# Nanobody substitutions against a bacterial OmpA family protein

The target is a bacterial OmpA family protein, possibly a single domain of it.

Target sequence: MELGLAGAKLTSSEIYTQLKASGHVSIYGIYFDFDKADIKPESEPTLREIAKFLKENPHIKLYVVGHTDNVGKLEYNMELSRRRAEAVVRELTEKYGISKDRLRAFGVGPLAPVSSNSTEEGRAKNRRVELVEQ

Starting nanobody, numbered sequentially like the target: QVKLEESGGGLVQAGGSLRLSCAASGRTSLILAVGWFRQTPGKERELVAAIIFIGDRTHYADSVKGRFTISRDNAKSTVYLQMNSLKPEDTAVYYCAANDRRTGTLYWGPGTQVTVSS

The predicted pose of the binder on its target:
């Protein structure tokens, strides 16, 4: 089934292509409950594609970087984004068998928006996990 | 154990320029990102510009895009904010903040005053 570019699922090939083109890729298929860093089960298809990419490219090392929108306290969002990135690394290492030395988690809260925080559409784009080639 | 100190503030006429510096000392290897914030009396600090050391990516508030430029000099452990085409509404105390990449804690400088006269 083809969903068009706006609805396409992120694949290991797309991760590879974007990392080689720009050194980073935004990930929108990893879900968290409000105020929580626990990864929801709906995130499994995306995590599988990230793990597949890493297994197919065994020499690549990534930073996993958490991002928030600008709603709420800055310091809280710095911590929440770090904890969420750490949860993604933990899932990839413990559930998918990726070596711990290939992944480093960071959180930058709202400091690196990709869209305007003045609209909900922009805030949604800012709420993301990002993979960055080391 | 990161210490930050801002410099370069002062009084400038509208349309003028200033360059702010944020010098970091101590365990600077812990820093992943530096943000410049500004604050007017009675308001919360607002993010003006940020630089993320992973890839040296930069971000700007809409109110300063095209006028302000953030940059860094790794050898000096210093981040700069070049402020051009200054407006009276840019008047504020400017603070730099750096994150501790392990915990997310922000270290803040003491601030530097920027005053833009009409």
């Amino acid at each position: 089934m083809e969903l068009g570019l706006a609805g396409a699922k992120l694949t290991s090939s797309e991760i590879y292509t974007q990392l080689k083109a720009s050194g980073h890729v935004s990930i929108y298929g990893i879900y968290f409950d409000f105020d929580k860093a626990d990864i929801k089960p709906e995130s499994e298809p995306t995590l599988r594609e990230i793990a597949k990419f890493l297994k197919e490219n065994p020499h690549i090392k990534l930073y996993v970087v958490g991002h928030t929108d600008n709603v709420g306290k800055l310091e809280y969002n710095m911590e929440l984004s770090r904890r969420r990135a750490e949860a993604v690394v933990r899932e990839l290492t413990e559930k998918y068998g990726i070596s711990k030395d290939r992944l480093r988690a960071f959180g930058v809260g709202p400091l690196a928006p990709v869209s305007s925080n003045s609209t909900e559409e922009g805030r949604a784009k800012n709420r993301r996990v990002e993979l960055v080639e080391q | 154990q990161v210490k930050l100190e801002e410099s370069g503030g002062g009084l400038v006429q509208a349309g003028g320029s200033l360059r702010l510096s944020c010098a970091a000392s101590g365990r600077t290897s812990l820093i992943l990102a530096v943000g410049w914030f500004r604050q007017t009396p009675g308001k919360e600090r607002e993010l003006v510009a940020a630089i993320i050391f992973i890839g040296d990516r930069t971000h700007y508030a809409d109110s300063v895009k095209g006028r302000f430029t953030i940059s860094r000099d790794n050898a000096k452990s210093t981040v700069y904010l070049q402020m051009n085409s200054l407006k009276p509404e840019d008047t504020a105390v400017y603070y730099c903040a750096a994150n501790d990449r392990r915990t997310g804690t922000l270290y803040w400088g003491p601030g530097t005053q920027v005053t833009v006269s009409s």

Every structure and binding outcome here is predicted, and nothing is measured.

## N99A

Does N99A in the nanobody's CDR3 tend to improve or spoil predicted binding?

Result: It improves it greatly, and this mutant becomes the incumbent, the best design so far. Asparagine packs against the target's helical M78, which alanine only grazes, and binder I54 loses target V132. These losses do not explain the gain, but a polar amide may be unwelcome beside methionine.

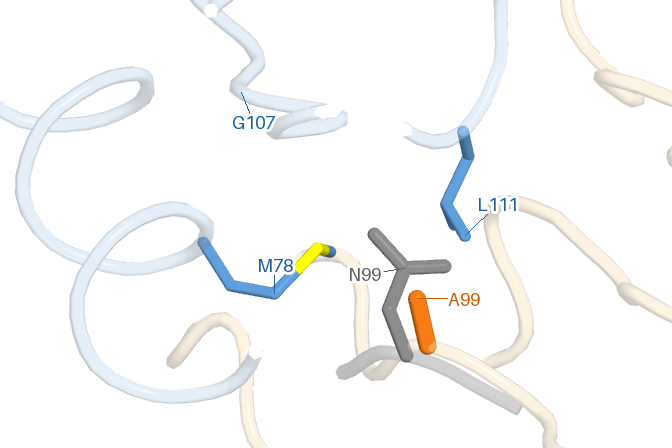
N99A near target M78, G107 and L111, with the old side chain gray, the new one orange and target residues blue. Dashes in these pictures mark polar contacts in a single prediction; the text goes by what most predictions agree on, which may be fewer bonds.

## R57W

Is R57W, in CDR2, predicted to outperform the incumbent?

Result: No, it is on par and is not kept. Arginine hydrogen-bonds to target H24 and forms a salt bridge with target E130. Tryptophan simply packs against both, which may offset the lost polar bonds.

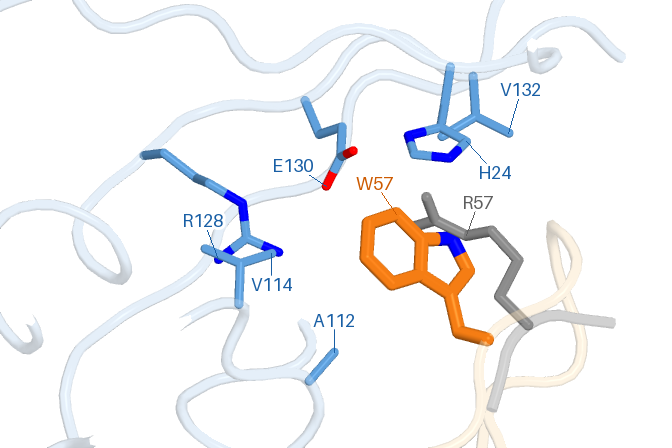
R57W near target H24 and E130.

## R57I, T103W and L106W

How does predicted affinity change with R57I, T103W and L106W?

Result: It falls sharply, and the incumbent stays. The mutant has no reliable docking position. It replaces the salt-bridging arginine and puts two bulky CDR3 rings where smaller residues meet target L74, E75, M78 and R82. Crowding is plausible, but no substitution is isolated.

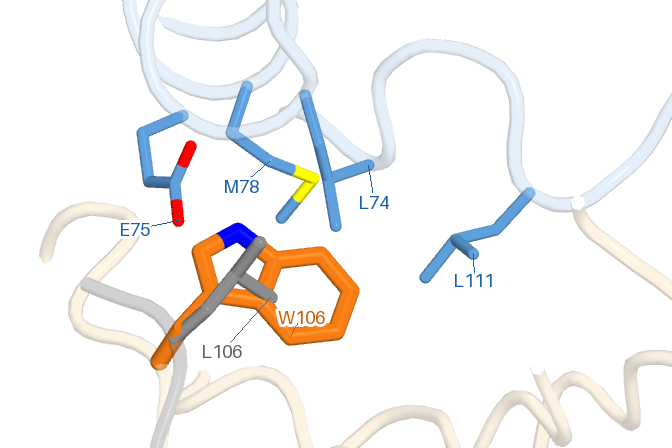
L106W near target L74, E75, M78 and L111.

## G104A

Does G104A, in CDR3, help or hurt predicted binding?

Result: It helps, and the mutant becomes the incumbent. Glycine hardly reaches target M78 and R82, whereas alanine packs against both. The added methyl group probably fills a small gap beside the helix and may also steady the loop.

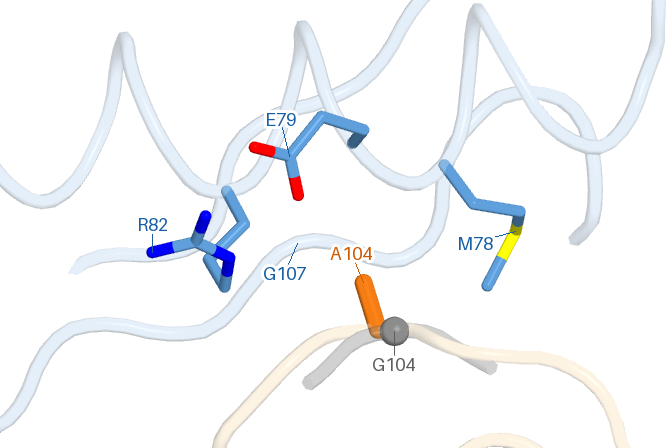
G104A near target M78 and R82.

## A33I, I54V and L106F

Is the mutant with A33I, I54V and L106F expected to beat the incumbent?

Result: No, it does far worse and is dropped. I33 in CDR1 and F106 in CDR3 gain packing on target L111, while V54 in CDR2 retains target Y63 and F106. However, binder T103 loses its backbone hydrogen bond to target R82, and binder W108 leaves target L74. The extra bulk may displace CDR3.

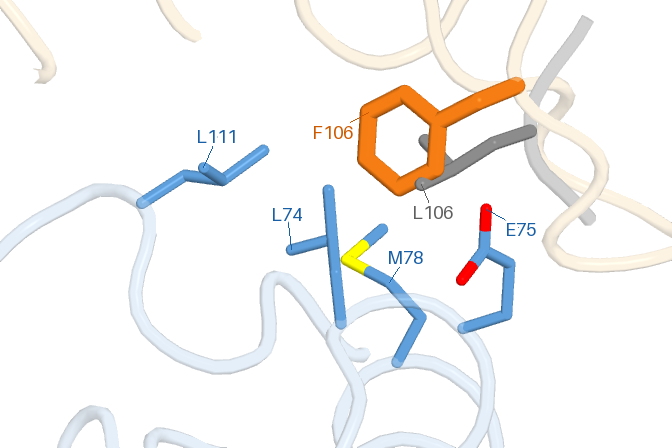
L106F near target L74, M78 and L111.

## R57Q, R101V and T103E

What happens to predicted affinity with R57Q, R101V and T103E?

Result: It drops steeply, so the incumbent remains. No dependable bound arrangement emerges. Glutamine cannot reproduce the salt bridge to target E130, and both CDR3 substitutions alter residues touching target F106 or R82. Their separate effects are unknown.

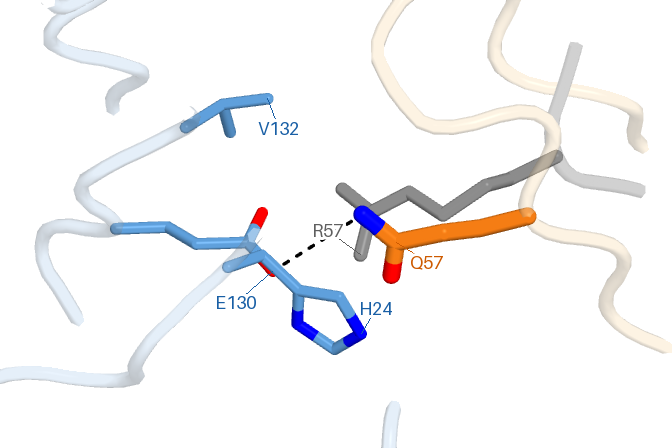
R57Q near target H24, E130 and V132.

## L32D, I54Y and R101F

Do L32D, I54Y and R101F together improve or spoil modelled binding?

Result: They spoil it badly and are discarded. Leucine in CDR1 covers target F106 and V108, but aspartate only brushes F106, and binder Y54 loses target Y63. Binder F101 gains packing and a backbone hydrogen bond with target G107, yet the T103 bond to target R82 disappears. Placing a charge against a hydrophobic patch may outweigh the gains.

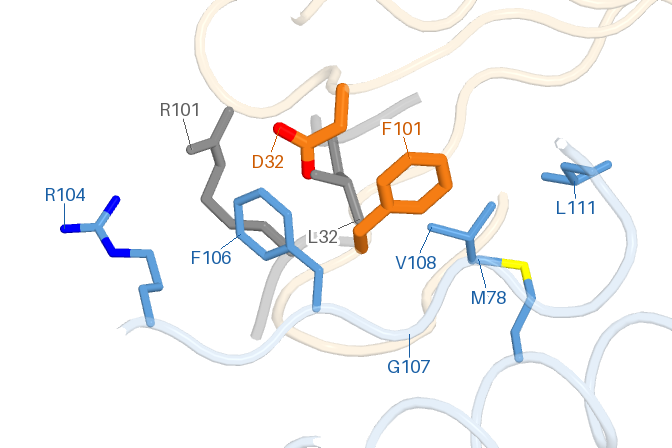
R101F and L32D near target M78, F106, G107 and V108.

## R102D

Does R102D, in CDR3, surpass the incumbent in predicted binding?

Result: No, the two are comparable, and arginine stays. It only skims target R82 and E86, while aspartate forms a salt bridge with target R104. An exposed ion pair may gain little because it competes with water.

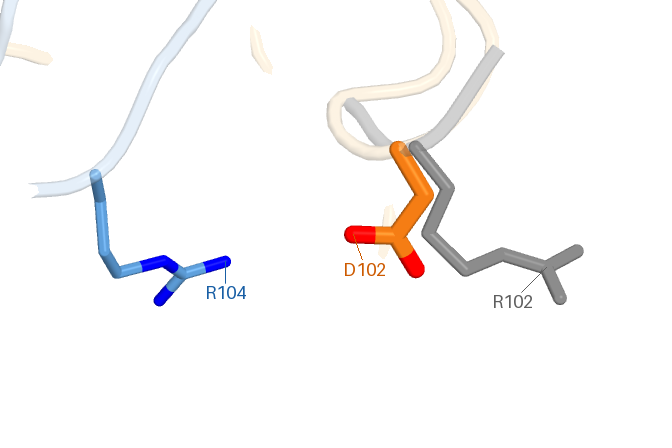
R102D near target R104.

## R57T, A104T and L106F

How does predicted affinity respond to R57T, A104T and L106F?

Result: It falls heavily, and the incumbent stands. Binder T57 makes no lasting contact, and T104 loosens alanine's packing on target M78 and R82. As in the earlier mutant containing L106F, the ring reaches target L111 while binder T103 loses its bond to R82. This casts suspicion on phenylalanine without isolating it.

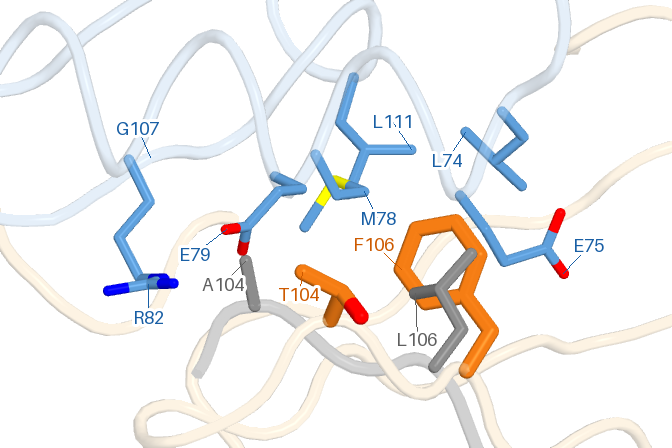
L106F and A104T near target L74, M78, R82 and L111.

## R101S

Is R101S, in CDR3, predicted to strengthen or weaken binding?

Result: Apparently neither, and it is not adopted. Serine still touches target F106 and removes a positive charge near target R104. Any relief may be cancelled elsewhere, as binder R57 leaves target H24 and binder H59 leaves target A112.

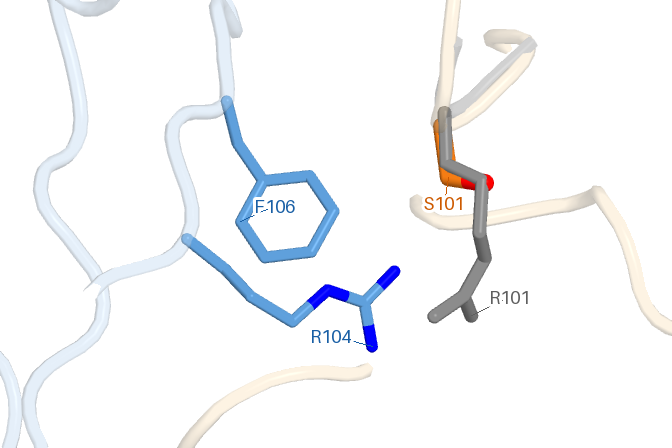
R101S near target R104 and F106.

## R101K, A104S and T105A

Do R101K, A104S and T105A, all in CDR3, outperform the incumbent in the prediction?

Result: Yes, and this mutant takes over. Lysine retains target F106 without arginine's close approach to the like-charged target R104. Serine preserves the packing on target M78 and R82 and adds a hydrogen bond to the target's G107 backbone. Binder position 105 has no persistent contact either way. The new bond and reduced repulsion are plausible contributors, but credit cannot be divided.

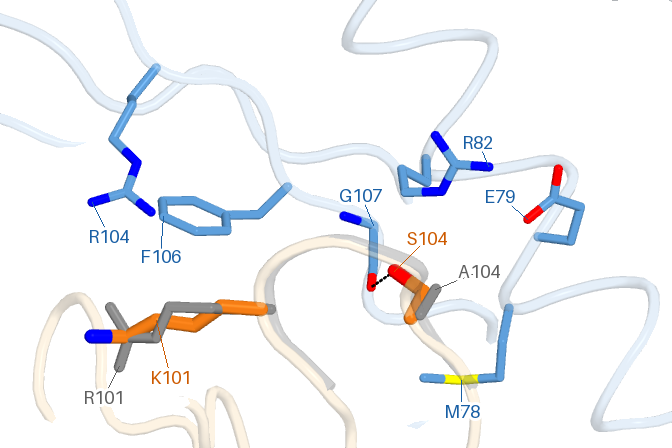
A104S and R101K near target M78, R82, R104, F106 and G107.

## I54T, R57A and K101E

What do I54T, R57A and K101E do to predicted affinity?

Result: They lower it and are not kept. Binder E101 gains a salt bridge with target R104, but A57 gives up target H24 and E130. The more polar T54 retains target Y63 and F106 while losing V65. The CDR2 losses seem to outweigh the new ion pair.

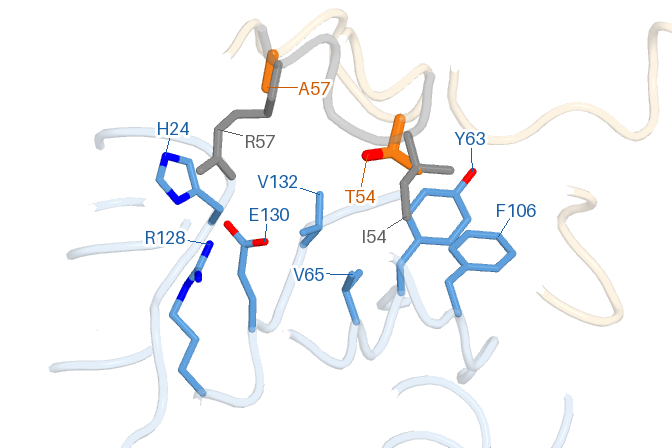
I54T and R57A near target H24, Y63, V65, F106 and E130.

## R102D with K101 and S104 in place

Does R102D improve or spoil predicted binding in this background?

Result: It seems to do neither, leaving the incumbent unchanged. Aspartate again trades glancing contacts with target R82 and E86 for a salt bridge with target R104. That pairing appears to offer little net benefit.

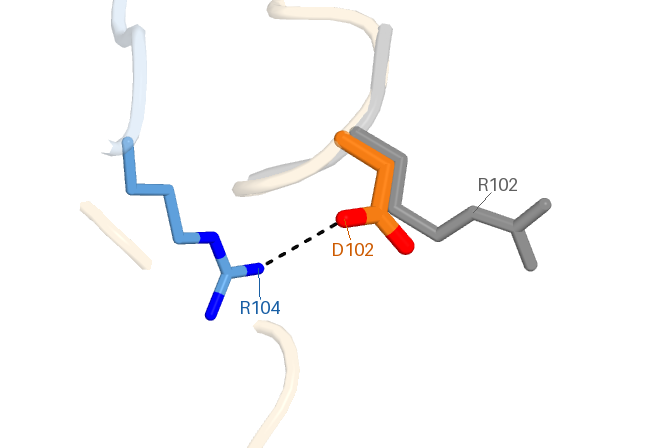
R102D beside target R104.

## K101F, T103F and S104D

Is the mutant with K101F, T103F and S104D predicted to bind better than the incumbent?

Result: No, it fares much worse and is set aside. Its placement on the target is uncertain. Two rings may crowd CDR3, and aspartate brings a charge to serine's site between target M78, R82 and G107. Any of these could be responsible.

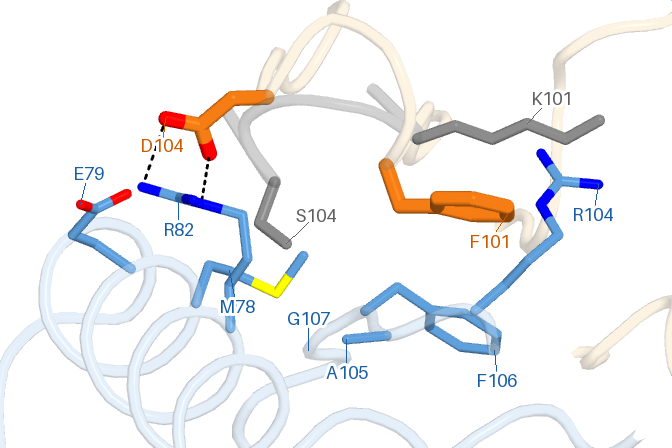
S104D and K101F near target M78, R82, F106 and G107.

## L32V, A99K and R102E

How does predicted affinity shift with L32V, A99K and R102E?

Result: It plunges, and the incumbent holds. No trustworthy complex is obtained. Valine shortens the side chain covering target F106 and V108, and lysine puts a long, charged chain beside target M78. These look likelier causes than R102E, since aspartate is tolerated at that position.

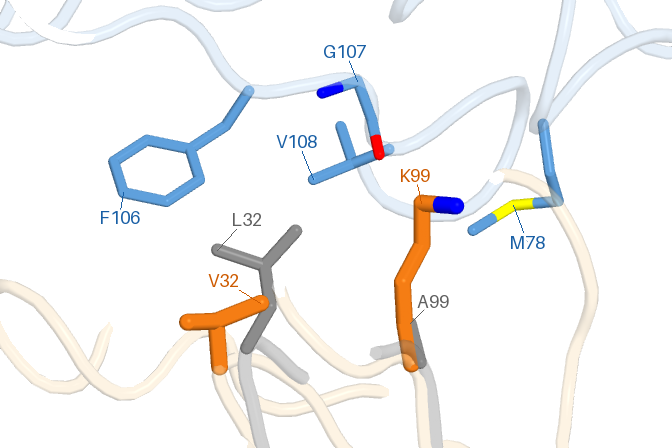
L32V and A99K, laid onto the earlier design's pose, near target M78, F106 and V108.

## S29D

Does S29D, in CDR1, help or hinder modelled binding?

Result: It makes no clear difference and is not retained here. Neither serine nor aspartate holds a contact with the target, which probably explains the tolerance.

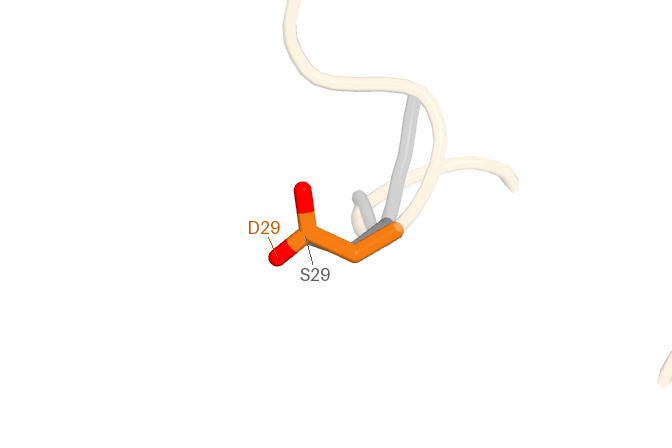
S29D, with no target residue close enough to be drawn.

## S29D, G55D and T58A

Are S29D, G55D and T58A together predicted to outperform the incumbent?

Result: Yes, and all three are kept. In CDR2, D55 packs on target V132, which glycine scarcely reaches. Binder positions 29 and 58 still lack stable contacts. Binder H59 regains target A112 and a hydrogen bond to the P113 backbone, and framework D62 bonds to target S116, although binder I54 loses target V65. Since S29D alone is neutral, the CDR2 pair may help by reseating that loop.

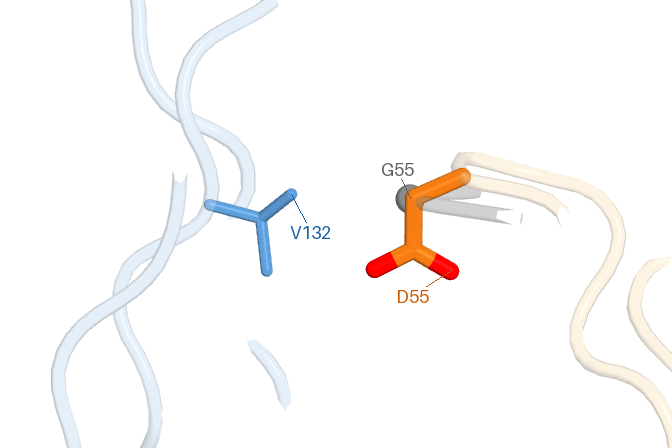
G55D near target V132.

## What the predictions favor

The best design carries S29D, G55D, T58A, N99A, R101K, G104S and T105A. It has a confidently modelled interface and is predicted to bind far better than the start.

Final sequence: QVKLEESGGGLVQAGGSLRLSCAASGRTDLILAVGWFRQTPGKERELVAAIIFIDDRAHYADSVKGRFTISRDNAKSTVYLQMNSLKPEDTAVYYCAAADKRTSALYWGPGTQVTVSS

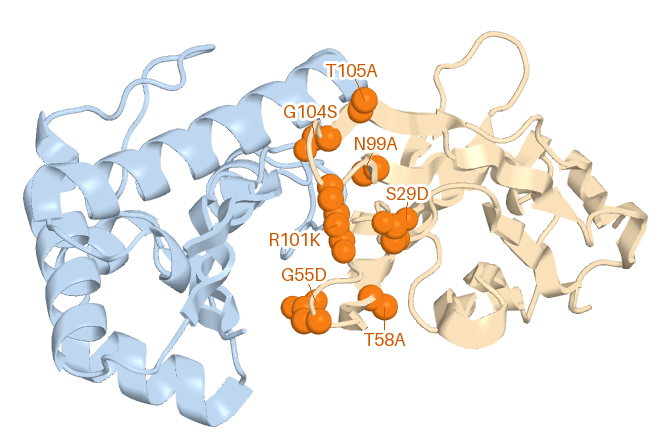
The final complex, with the target pale blue, the binder pale orange and side chains that differ from the start as orange spheres.

The predictions favor a largely hydrophobic interface. Binder L32, I52 and I54 cover the patch formed by target Y63, F106, V108 and V132. Binder F37, L47 and A50 meet target L111, while binder L106 and W108 rest on the helix at target L74.

Near target M78, small side chains are favored: alanine at binder position 99 and alanine or serine at 104, where serine can bond to the target's G107 backbone. Binder K101 packs on target F106. Polar support comes from the backbone of binder T103 with target R82, binder H59 with target P113, and binder D62 with target S116. Binder position 57 suits a side chain long enough to reach target H24 and E130, such as arginine or tryptophan.

The predictions discourage aromatic bulk at binder positions 103 and 106, charge at 32, 99 and 104, and shortening 57, though this evidence comes from combined substitutions. Adding a salt bridge to target R104 brings no clear predicted gain, and extra contacts do not by themselves make a better design.